# Substitutions in a nanobody against a bacterial nucleotidyltransferase

Target, a bacterial nucleotidyltransferase: MSRLTNILAKLRAHEVELRERGVVHVAVFGSVVRSEHRADSDVDLFVDLTPKVADDFFAYAGIAADLEQIVGQEVDVARRDRLRAHVRPSAEAQAVYAF

Starting nanobody, numbered sequentially rather than by an antibody scheme: QVQLQESGGGLVQAGGSLRLSCAASGHLSRSGLIGWFRQAPGKEREFVGAIFLSRGVASYADSVKDRFTISRDNAKNTVYLEMNNLKPEDTAVYYCAARRGYPYYSPSEADYAYWGQGTQVTVSS

In silico complex, binder last:
């Protein structure tokens, strides 16, 4: 079972719970998707959040912590709408959505 | 388990600047959050600001938002509170704090399990 497939399965298993927290979408991108990762590298995730949660720093930090616990690995959680302009098109094109 | 130690406090004139350090020993998760709190004499401990370690994004209490900056140095396992344009009402013992685990973050001190001993900041007029 690939690292990507395992991560997606864990995220999908918690979809209802994450949506209740204000997560609209979560996707894996970066080296894990490209199969260029080292075993100890962070998992790059980006999220879409509801507007209410997006403006709440503590809600966002809590979501990142929940995602790390769900995945069971260190994660780097970015907001899709805050990705830098030169990174965002590539990240969106390569991303694999859990939901 | 993490242990936190603040340093950098002292006496400063109003309008001056001071940088506090919060050195951590032990592992700080990259999805973790370090908070700064302060307690003035006779008052409850109040939230000052926090930093999300993974992204280096910080949030601040309204009273300090334009004057204080929180930053991190992950290589040194240290978080900083840069305080500018200090006012006498900023006089307090300043604490850094880390949460213990999962659940939700908030500005409430109840969500933090690991605390430093505090460092005194005194702003004279």
């Amino acid at each position: 079972m690939s690292r990507l497939t395992n991560i997606l399965a864990k995220l999908r298993a918690h979809e209802v719970e994450l949506r209740e927290r204000g997560v609209v979408h979560v996707a894996v991108f970066g080296s894990v998707v490209r199969s260029e990762h080292r075993a100890d590298s962070d998992v790059d995730l980006f999220v879409d959040l509801t507007p209410k949660v997006a403006d709440d720093f503590f809600a966002y930090a809590g979501i990142a912590a929940d995602l790390e616990q769900i995945v069971g690995q260190e994660v780097d959680v970015a907001r899709r709408d805050r990705l830098r302009a030169h990174v965002r098109p590539s990240a969106e094109a390569q991303a694999v959505y859990a939901f | 388990q993490v242990q936190l130690q603040e340093s950098g406090g002292g006496l400063v004139q109003a309008g001056g600047s001071l940088r506090l350090s919060c050195a951590a020993s032990g592992h700080l998760s990259r999805s973790g959050l370090i908070g700064w709190f302060r307690q003035a004499p006779g008052k409850e401990r109040e939230f000052v600001g926090a930093i999300f370690l993974s992204r280096g994004v910080a949030s601040y209490a309204d009273s300090v938002k334009d004057r204080f900056t929180i930053s991190r140095d992950n290589a040194k396992n240290t978080v900083y509170l840069e305080m500018n344009n200090l006012k006498p009402e900023d006089t307090a013992v300043y604490y850094c704090a880390a949460r213990r685990g999962y659940p939700y973050y908030s500005p409430s001190e109840a969500d933090y399990a690991y605390w430093g001993q505090g460092t005194q900041v005194t702003v004279s007029s």

All structures and outcomes here are computed, not measured, and real binding may differ.

## Trial 1: R55D, R99Q, P107A

If R55D, R99Q and P107A are made, the nanobody is predicted to bind worse, so the starting design remains the running best. Originally, binder Arg55 forms a salt bridge with target Asp76, Arg99 grazes target Ala65, and Pro107 rests on target Phe58. The variant cannot be placed reliably, so its new contacts are unknown.

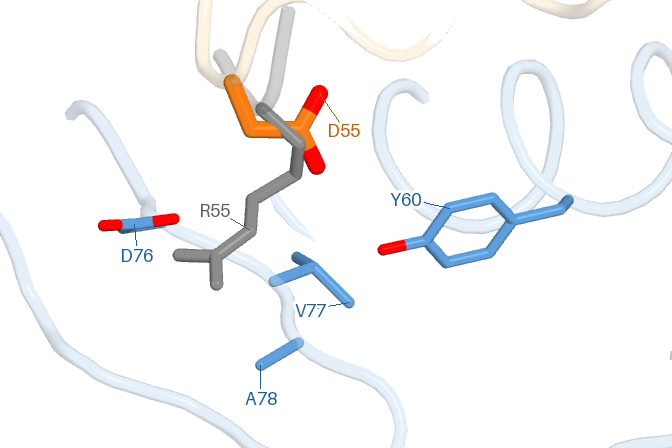
R55D is overlaid on the earlier pose near target Tyr60, Asp76 and Ala78, with the old side chain gray, the new one orange and target residues blue. Each close-up shows one of several predicted models, with close polar atoms joined by dashes; the text follows the consensus of the predictions, so the two can differ.

## Trial 2: P103S, P107A

The P103S/P107A variant is predicted to perform worse than the running best. Its placement is uncertain. Binder Pro103 has no lasting contact to lose, which makes Pro107, against target Phe58, the likelier cause, although either proline could help shape the CDR3 loop.

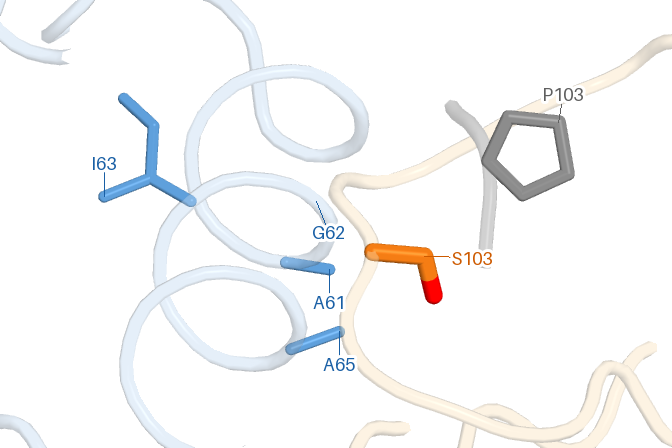
P103S is overlaid on the earlier pose near target Ala61, Gly62 and Ala65.

## Trial 3: Y102V, Y105L, P107L

For Y102V, Y105L and P107L, the predicted effect on binding is unfavorable. Binder Tyr102 originally meets target Gln69, Tyr105 covers target Phe58, Ala61 and Gly62, and Pro107 shares that phenylalanine. The aliphatic replacements may fit this surface less well, but no dependable pose confirms it.

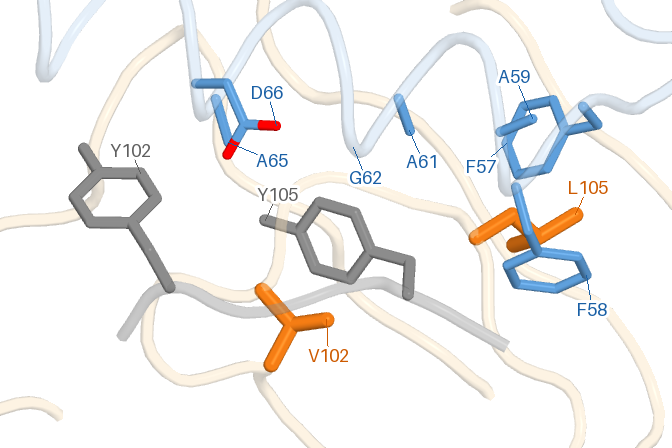
Y105L and Y102V are overlaid on the earlier pose near target Phe58, Ala61 and Gly62.

## Trial 4: F52D, R55A

If F52D and R55A are made, binding is expected to be poorer. In CDR2, binder Phe52 lies against target Phe57, Tyr60, Ala61 and Ala64. An aspartate plausibly suits this largely nonpolar patch badly, but the variant's pose is unresolved and it also gives up the Arg55 salt bridge.

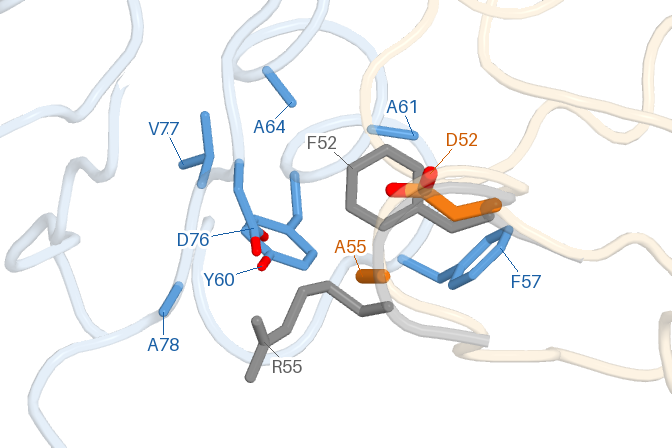
F52D and R55A are overlaid on the earlier pose near target Phe57, Tyr60 and Asp76.

## Trial 5: S29N, A50W, F52G

With S29N, A50W and F52G, the nanobody is predicted to bind worse. Binder Ser29 originally hydrogen-bonds to target Glu68, and Ala50 sits against target Phe57 and Phe58. Tryptophan may crowd that spot while glycine removes the neighboring binder ring, though no reliable pose emerges.

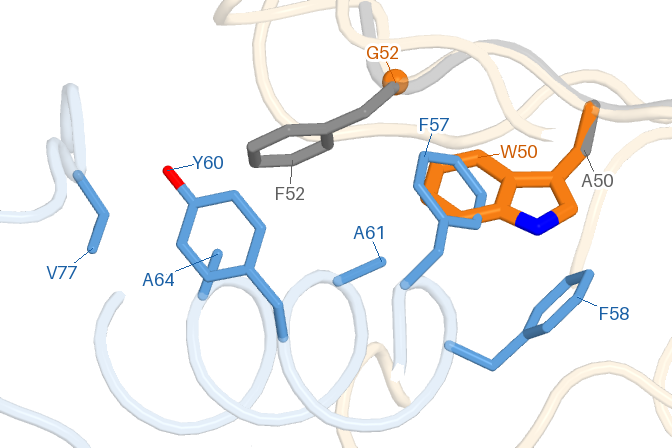
F52G and A50W are overlaid on the earlier pose near target Phe57, Phe58 and Tyr60.

## Trial 6: A50S, S106N

Against the target, the A50S/S106N variant is computed to do worse than the running best, and its position is unclear. Binder Ser106 only brushes target Phe58, so suspicion falls on binder position 50, where a polar hydroxyl would face two hydrophobic rings.

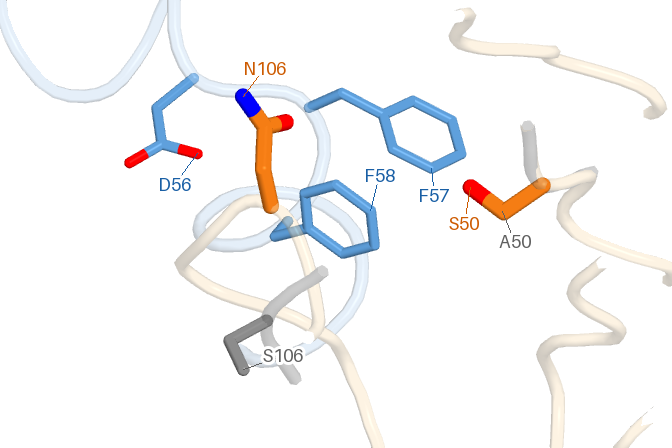
S106N and A50S are overlaid on the earlier pose near target Phe57 and Phe58.

## Trial 7: F52D, S54D, Y112F

The computed call on F52D, S54D and Y112F is unfavorable. Binder Ser54 originally hydrogen-bonds to target Asp76, while Tyr112 hardly reaches target Phe58. Without a trustworthy pose, two explanations remain open: the binder loses its Phe52 ring, and its new Asp54 could repel target Asp76.

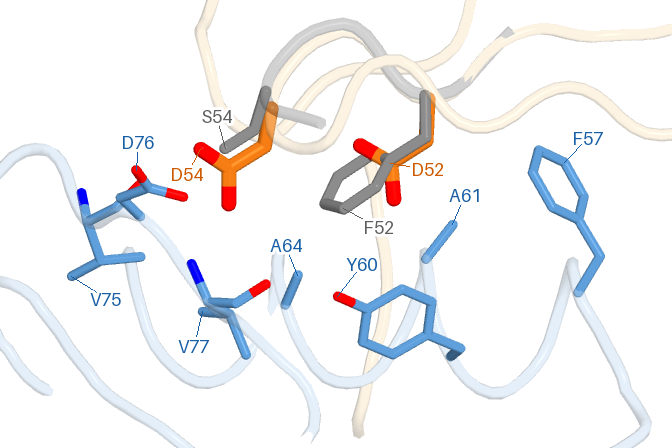
F52D and S54D are overlaid on the earlier pose near target Phe57, Tyr60 and Asp76.

## Trial 8: R30Y, S54R, Y105I

If R30Y, S54R and Y105I are made, predicted binding is poorer. The binder loses the Arg30 charge that pairs with target Asp42, gains bulk beside target Asp76, and drops the Tyr105 ring. Any of these could matter, and the new arrangement is undetermined.

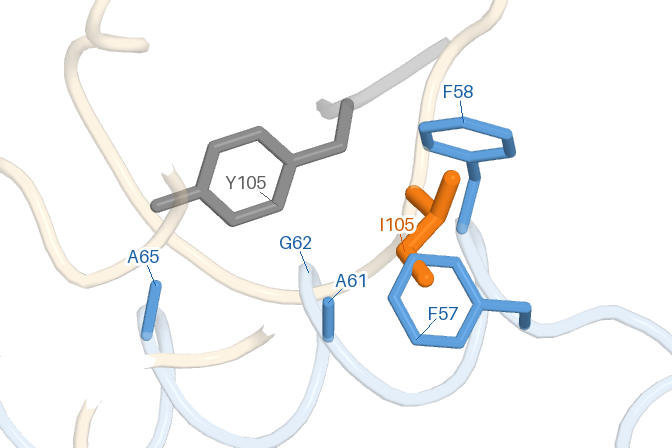
Y105I is overlaid on the earlier pose near target Phe58, Ala61 and Gly62.

## Trial 9: S31A, L33I

With S31A and L33I, the nanobody is expected to bind worse. In CDR1, binder Ser31 hydrogen-bonds to target Glu68, and Leu33 leans on target Phe57 and Phe58. Alanine lacks the hydroxyl and isoleucine branches closer to the backbone, so either could disturb the fit. No convincing pose is found.

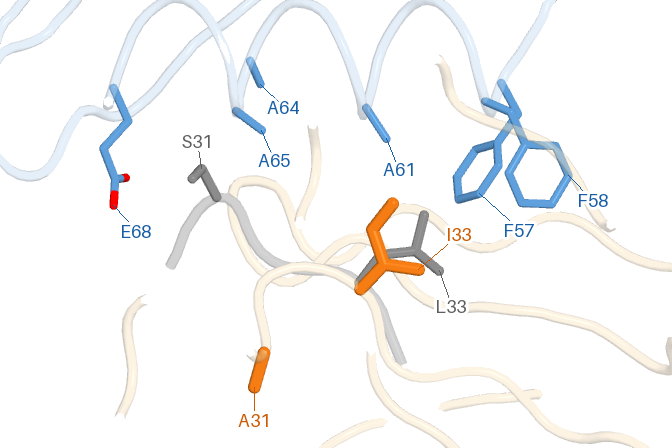
S31A and L33I are overlaid on the earlier pose near target Phe57, Phe58 and Glu68.

## Trial 10: S54V, Y104R, S106G

The S54V/Y104R/S106G variant is predicted to perform worse than the running best, still the starting design. Binder Tyr104 lies against target Arg21, where an arginine would bring like charges together. Valine also removes the binder's Ser54 hydroxyl, and glycine may loosen CDR3. With the pose unsettled, these remain inferences.

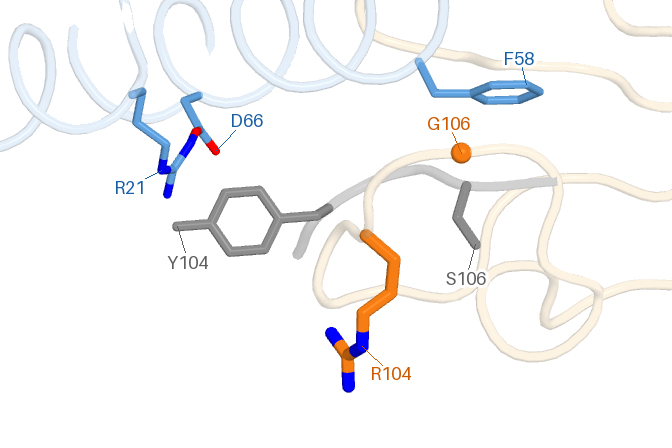
Y104R and S106G are overlaid on the earlier pose near target Arg21, Phe58 and Asp66.

## Trial 11: R55D, A58T, P103S

For R55D, A58T and P103S, the predicted effect is favorable, and all three are carried forward. Binder Asp55 trades the salt bridge to target Asp76 for packing and a hydrogen bond with target Tyr60. Binder Ser54 gains a hydrogen bond to the backbone of target Val77, while Arg30 loses its salt bridge to target Asp42.

Binder Thr58 and Ser103 touch the target only lightly, suggesting that the gain comes from the new CDR2 hydrogen bonds. R55D and P103S each appear earlier in a losing set with P107A, so a group's result need not apply to each member.

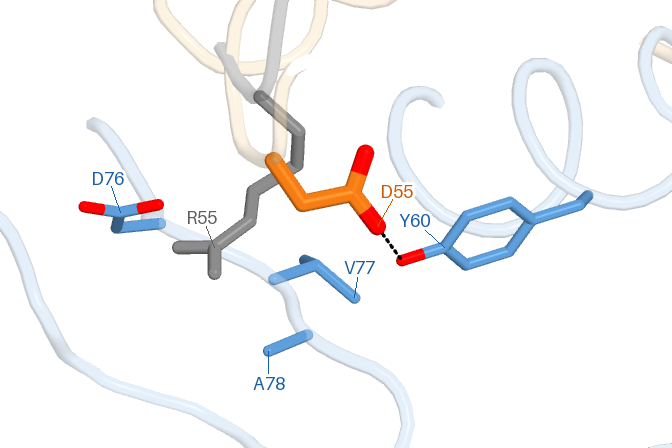
R55D is shown with target Tyr60, Asp76, Val77 and Ala78.

## Trial 12: F52Y, S59V, G101R

If F52Y, S59V and G101R are made, binding is expected to be far poorer. All three add bulk: binder Phe52 and Ser59 already press on target Phe57, and Gly101 skims target Gln69. Crowding is plausible, but the variant has no reliable placement to show where.

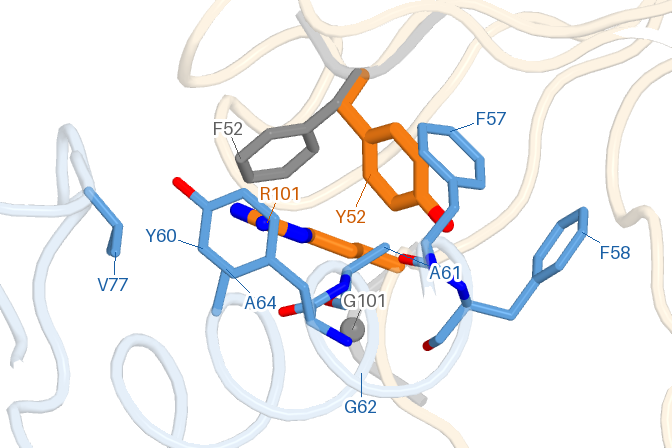
F52Y and G101R are overlaid on the earlier pose near target Phe57, Tyr60 and Ala64.

## Trial 13: S31G, D55R, S103R

With S31G, D55R and S103R, the nanobody is predicted to bind worse. Binder Arg55 and Arg30 regain their salt bridges to target Asp76 and Asp42, and Arg103 pairs with target Glu17 and Asp66. However, Arg103 also approaches the like charge of target Arg21, and the hydrogen bonds from binder Ser31 to target Glu68 and from Asp55 to target Tyr60 disappear. These costs apparently outweigh the added salt bridges.

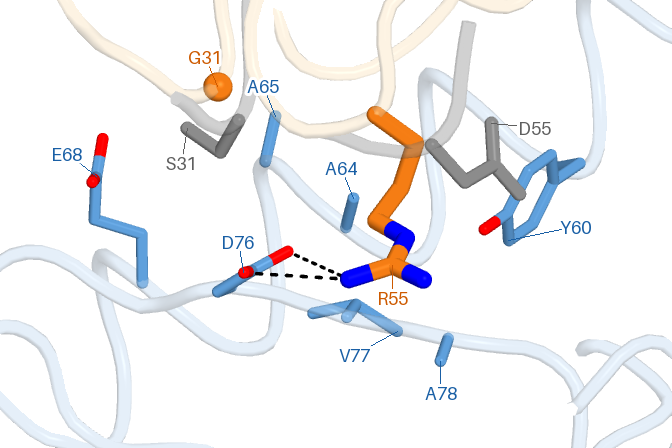
D55R and S31G are shown with target Tyr60, Glu68 and Asp76.

## Trial 14: H27Y, L33M

The H27Y/L33M variant is predicted to perform far worse than the running best. Beforehand, binder His27 touches and hydrogen-bonds to target Glu74, and Leu33 meets target Phe57 and Phe58. Longer side chains may fit poorly, but the uncertain pose leaves the size of the drop unexplained.

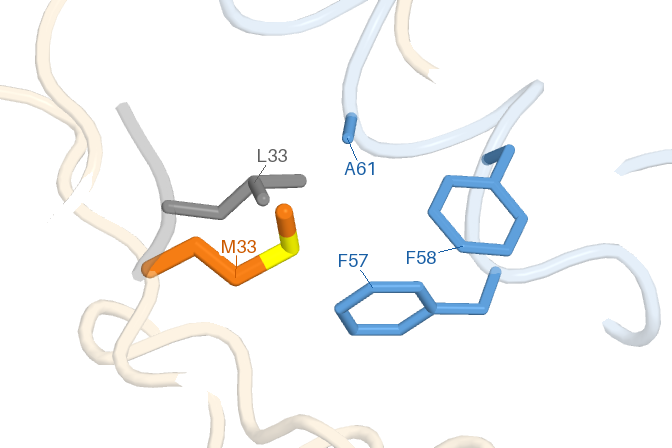
L33M is shown with target Phe57, Phe58 and Ala61.

## Trial 15: L33V, V57S

The computed call on L33V and V57S is favorable, and both join the running best. Binder Ser57 keeps valine's contact with target Phe57 and adds a hydrogen bond to target Arg82. Binder Val33 retains target Phe57 but no longer packs against Phe58. The new hydrogen bond is a plausible source of the gain, though neither substitution is tested alone.

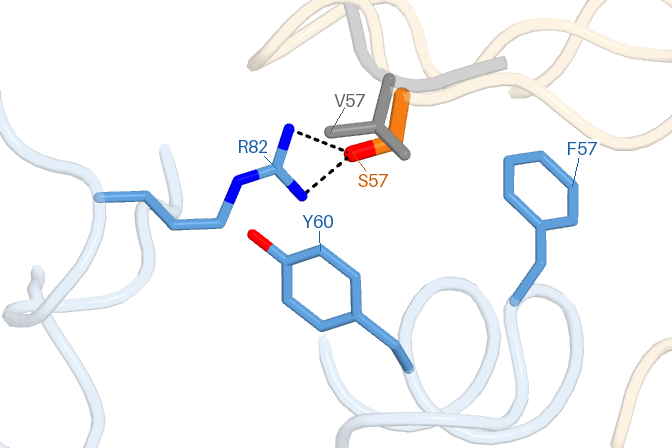
V57S is shown with target Phe57, Tyr60 and Arg82.

## Trial 16: H27T, S29R, G101M

If H27T, S29R and G101M are made, predicted binding is poorer. Binder Arg29 replaces a hydrogen bond to target Glu68 with salt bridges to both Glu68 and Glu74. Binder Thr27 loses histidine's hold on target Glu74, and Met101 makes only glancing contact. The new ion pairs may not repay that loss, since charges must shed water to pair.

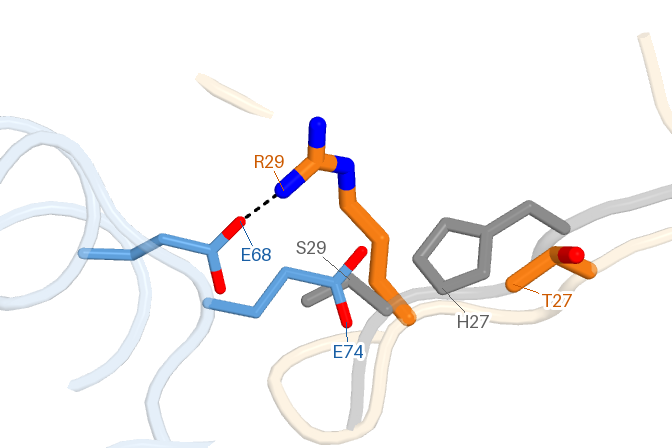
S29R and H27T are shown with target Glu68 and Glu74.

## Trial 17: A50K, S57F, R99G

With A50K, S57F and R99G, the nanobody is expected to bind far worse. Lysine puts a long, charged chain where binder Ala50 meets target Phe57, and phenylalanine cannot keep serine's hydrogen bond to target Arg82. Both seem costlier than losing binder Arg99's faint contact, but no dependable pose is available.

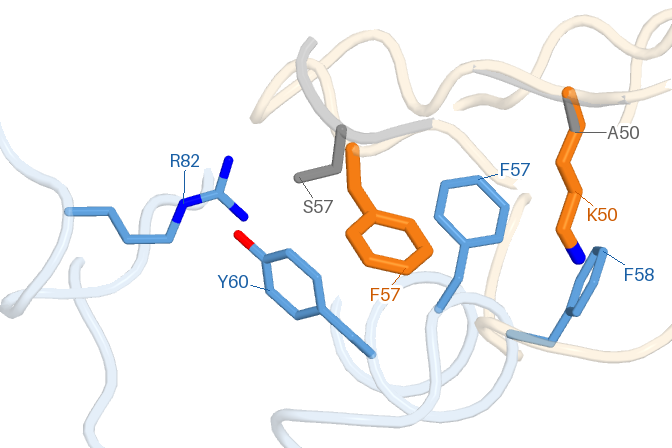
S57F and A50K are overlaid on the earlier pose near target Phe57, Phe58 and Arg82.

## Trial 18: S59A, R99F, Y102I

The S59A/R99F/Y102I variant is predicted to perform better than the running best and replaces it. Binder Ala59 stays against target Phe57, Phe99 only grazes target Phe58, and Ile102 gives up tyrosine's packing on target Gln69.

The gains appear elsewhere: binder Arg100 forms a salt bridge with target Glu68, Ser103 settles on target Ala65, and Ser54 on target Val77. Meanwhile, binder Tyr105 leaves target Phe58 and Ala61, and Pro107 also leaves that phenylalanine. This suggests a repositioned CDR3, which cannot be assigned to any one substitution.

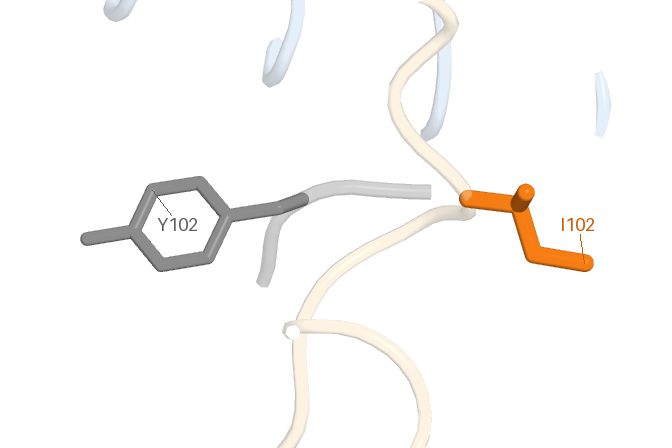
Y102I is shown with the old binder overlaid on the new pose and no target residue close enough to draw.

## The resulting design

The overall best comes from trial 18 and is predicted to bind far better than the start, with moderate confidence in its interface. It carries L33V, R55D, V57S, A58T, S59A, R99F, Y102I and P103S.

Final sequence: QVQLQESGGGLVQAGGSLRLSCAASGHLSRSGVIGWFRQAPGKEREFVGAIFLSDGSTAYADSVKDRFTISRDNAKNTVYLEMNNLKPEDTAVYYCAAFRGISYYSPSEADYAYWGQGTQVTVSS

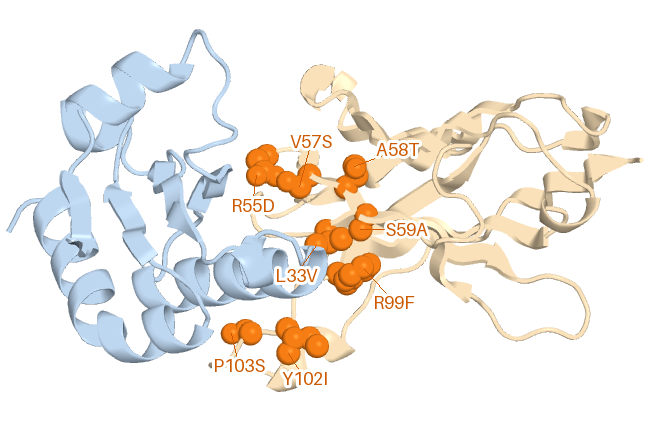
The whole complex shows the target in pale blue and the binder in pale orange, with side chains that differ from the start as orange spheres.

## What this target wants from a binder

The predictions favor a compact hydrophobic center. Binder Phe52 spans target Phe57, Tyr60, Ala61 and Ala64, the small Val33, Ala50 and Ala59 gather around target Phe57, and framework Phe47 covers target Phe58.

Around that center, they favor mostly short hydrogen-bonding side chains. Binder Ser54, Asp55 and Ser57 engage the target's Val77 backbone, Tyr60 and Arg82, respectively. Binder His27 holds target Glu74, while Ser29 and Ser31 share target Glu68. Binder Arg30 and Arg100 supply salt bridges to target Asp76 and Glu68. In CDR3, binder Ser103 and Ser106 bond to target Asp66 and Gln69, Tyr104 lies on target Arg21, and Tyr105 on target His14, Asp66 and Ile70.

Because every trial combines substitutions, rules for single positions are tentative. The predictions argue against replacing binder Phe52, putting polar or bulky residues at position 50, stripping the hydrogen-bonding groups from positions 27, 31, 54 and 57, and adding arginines for salt bridges at the expense of existing hydrogen bonds.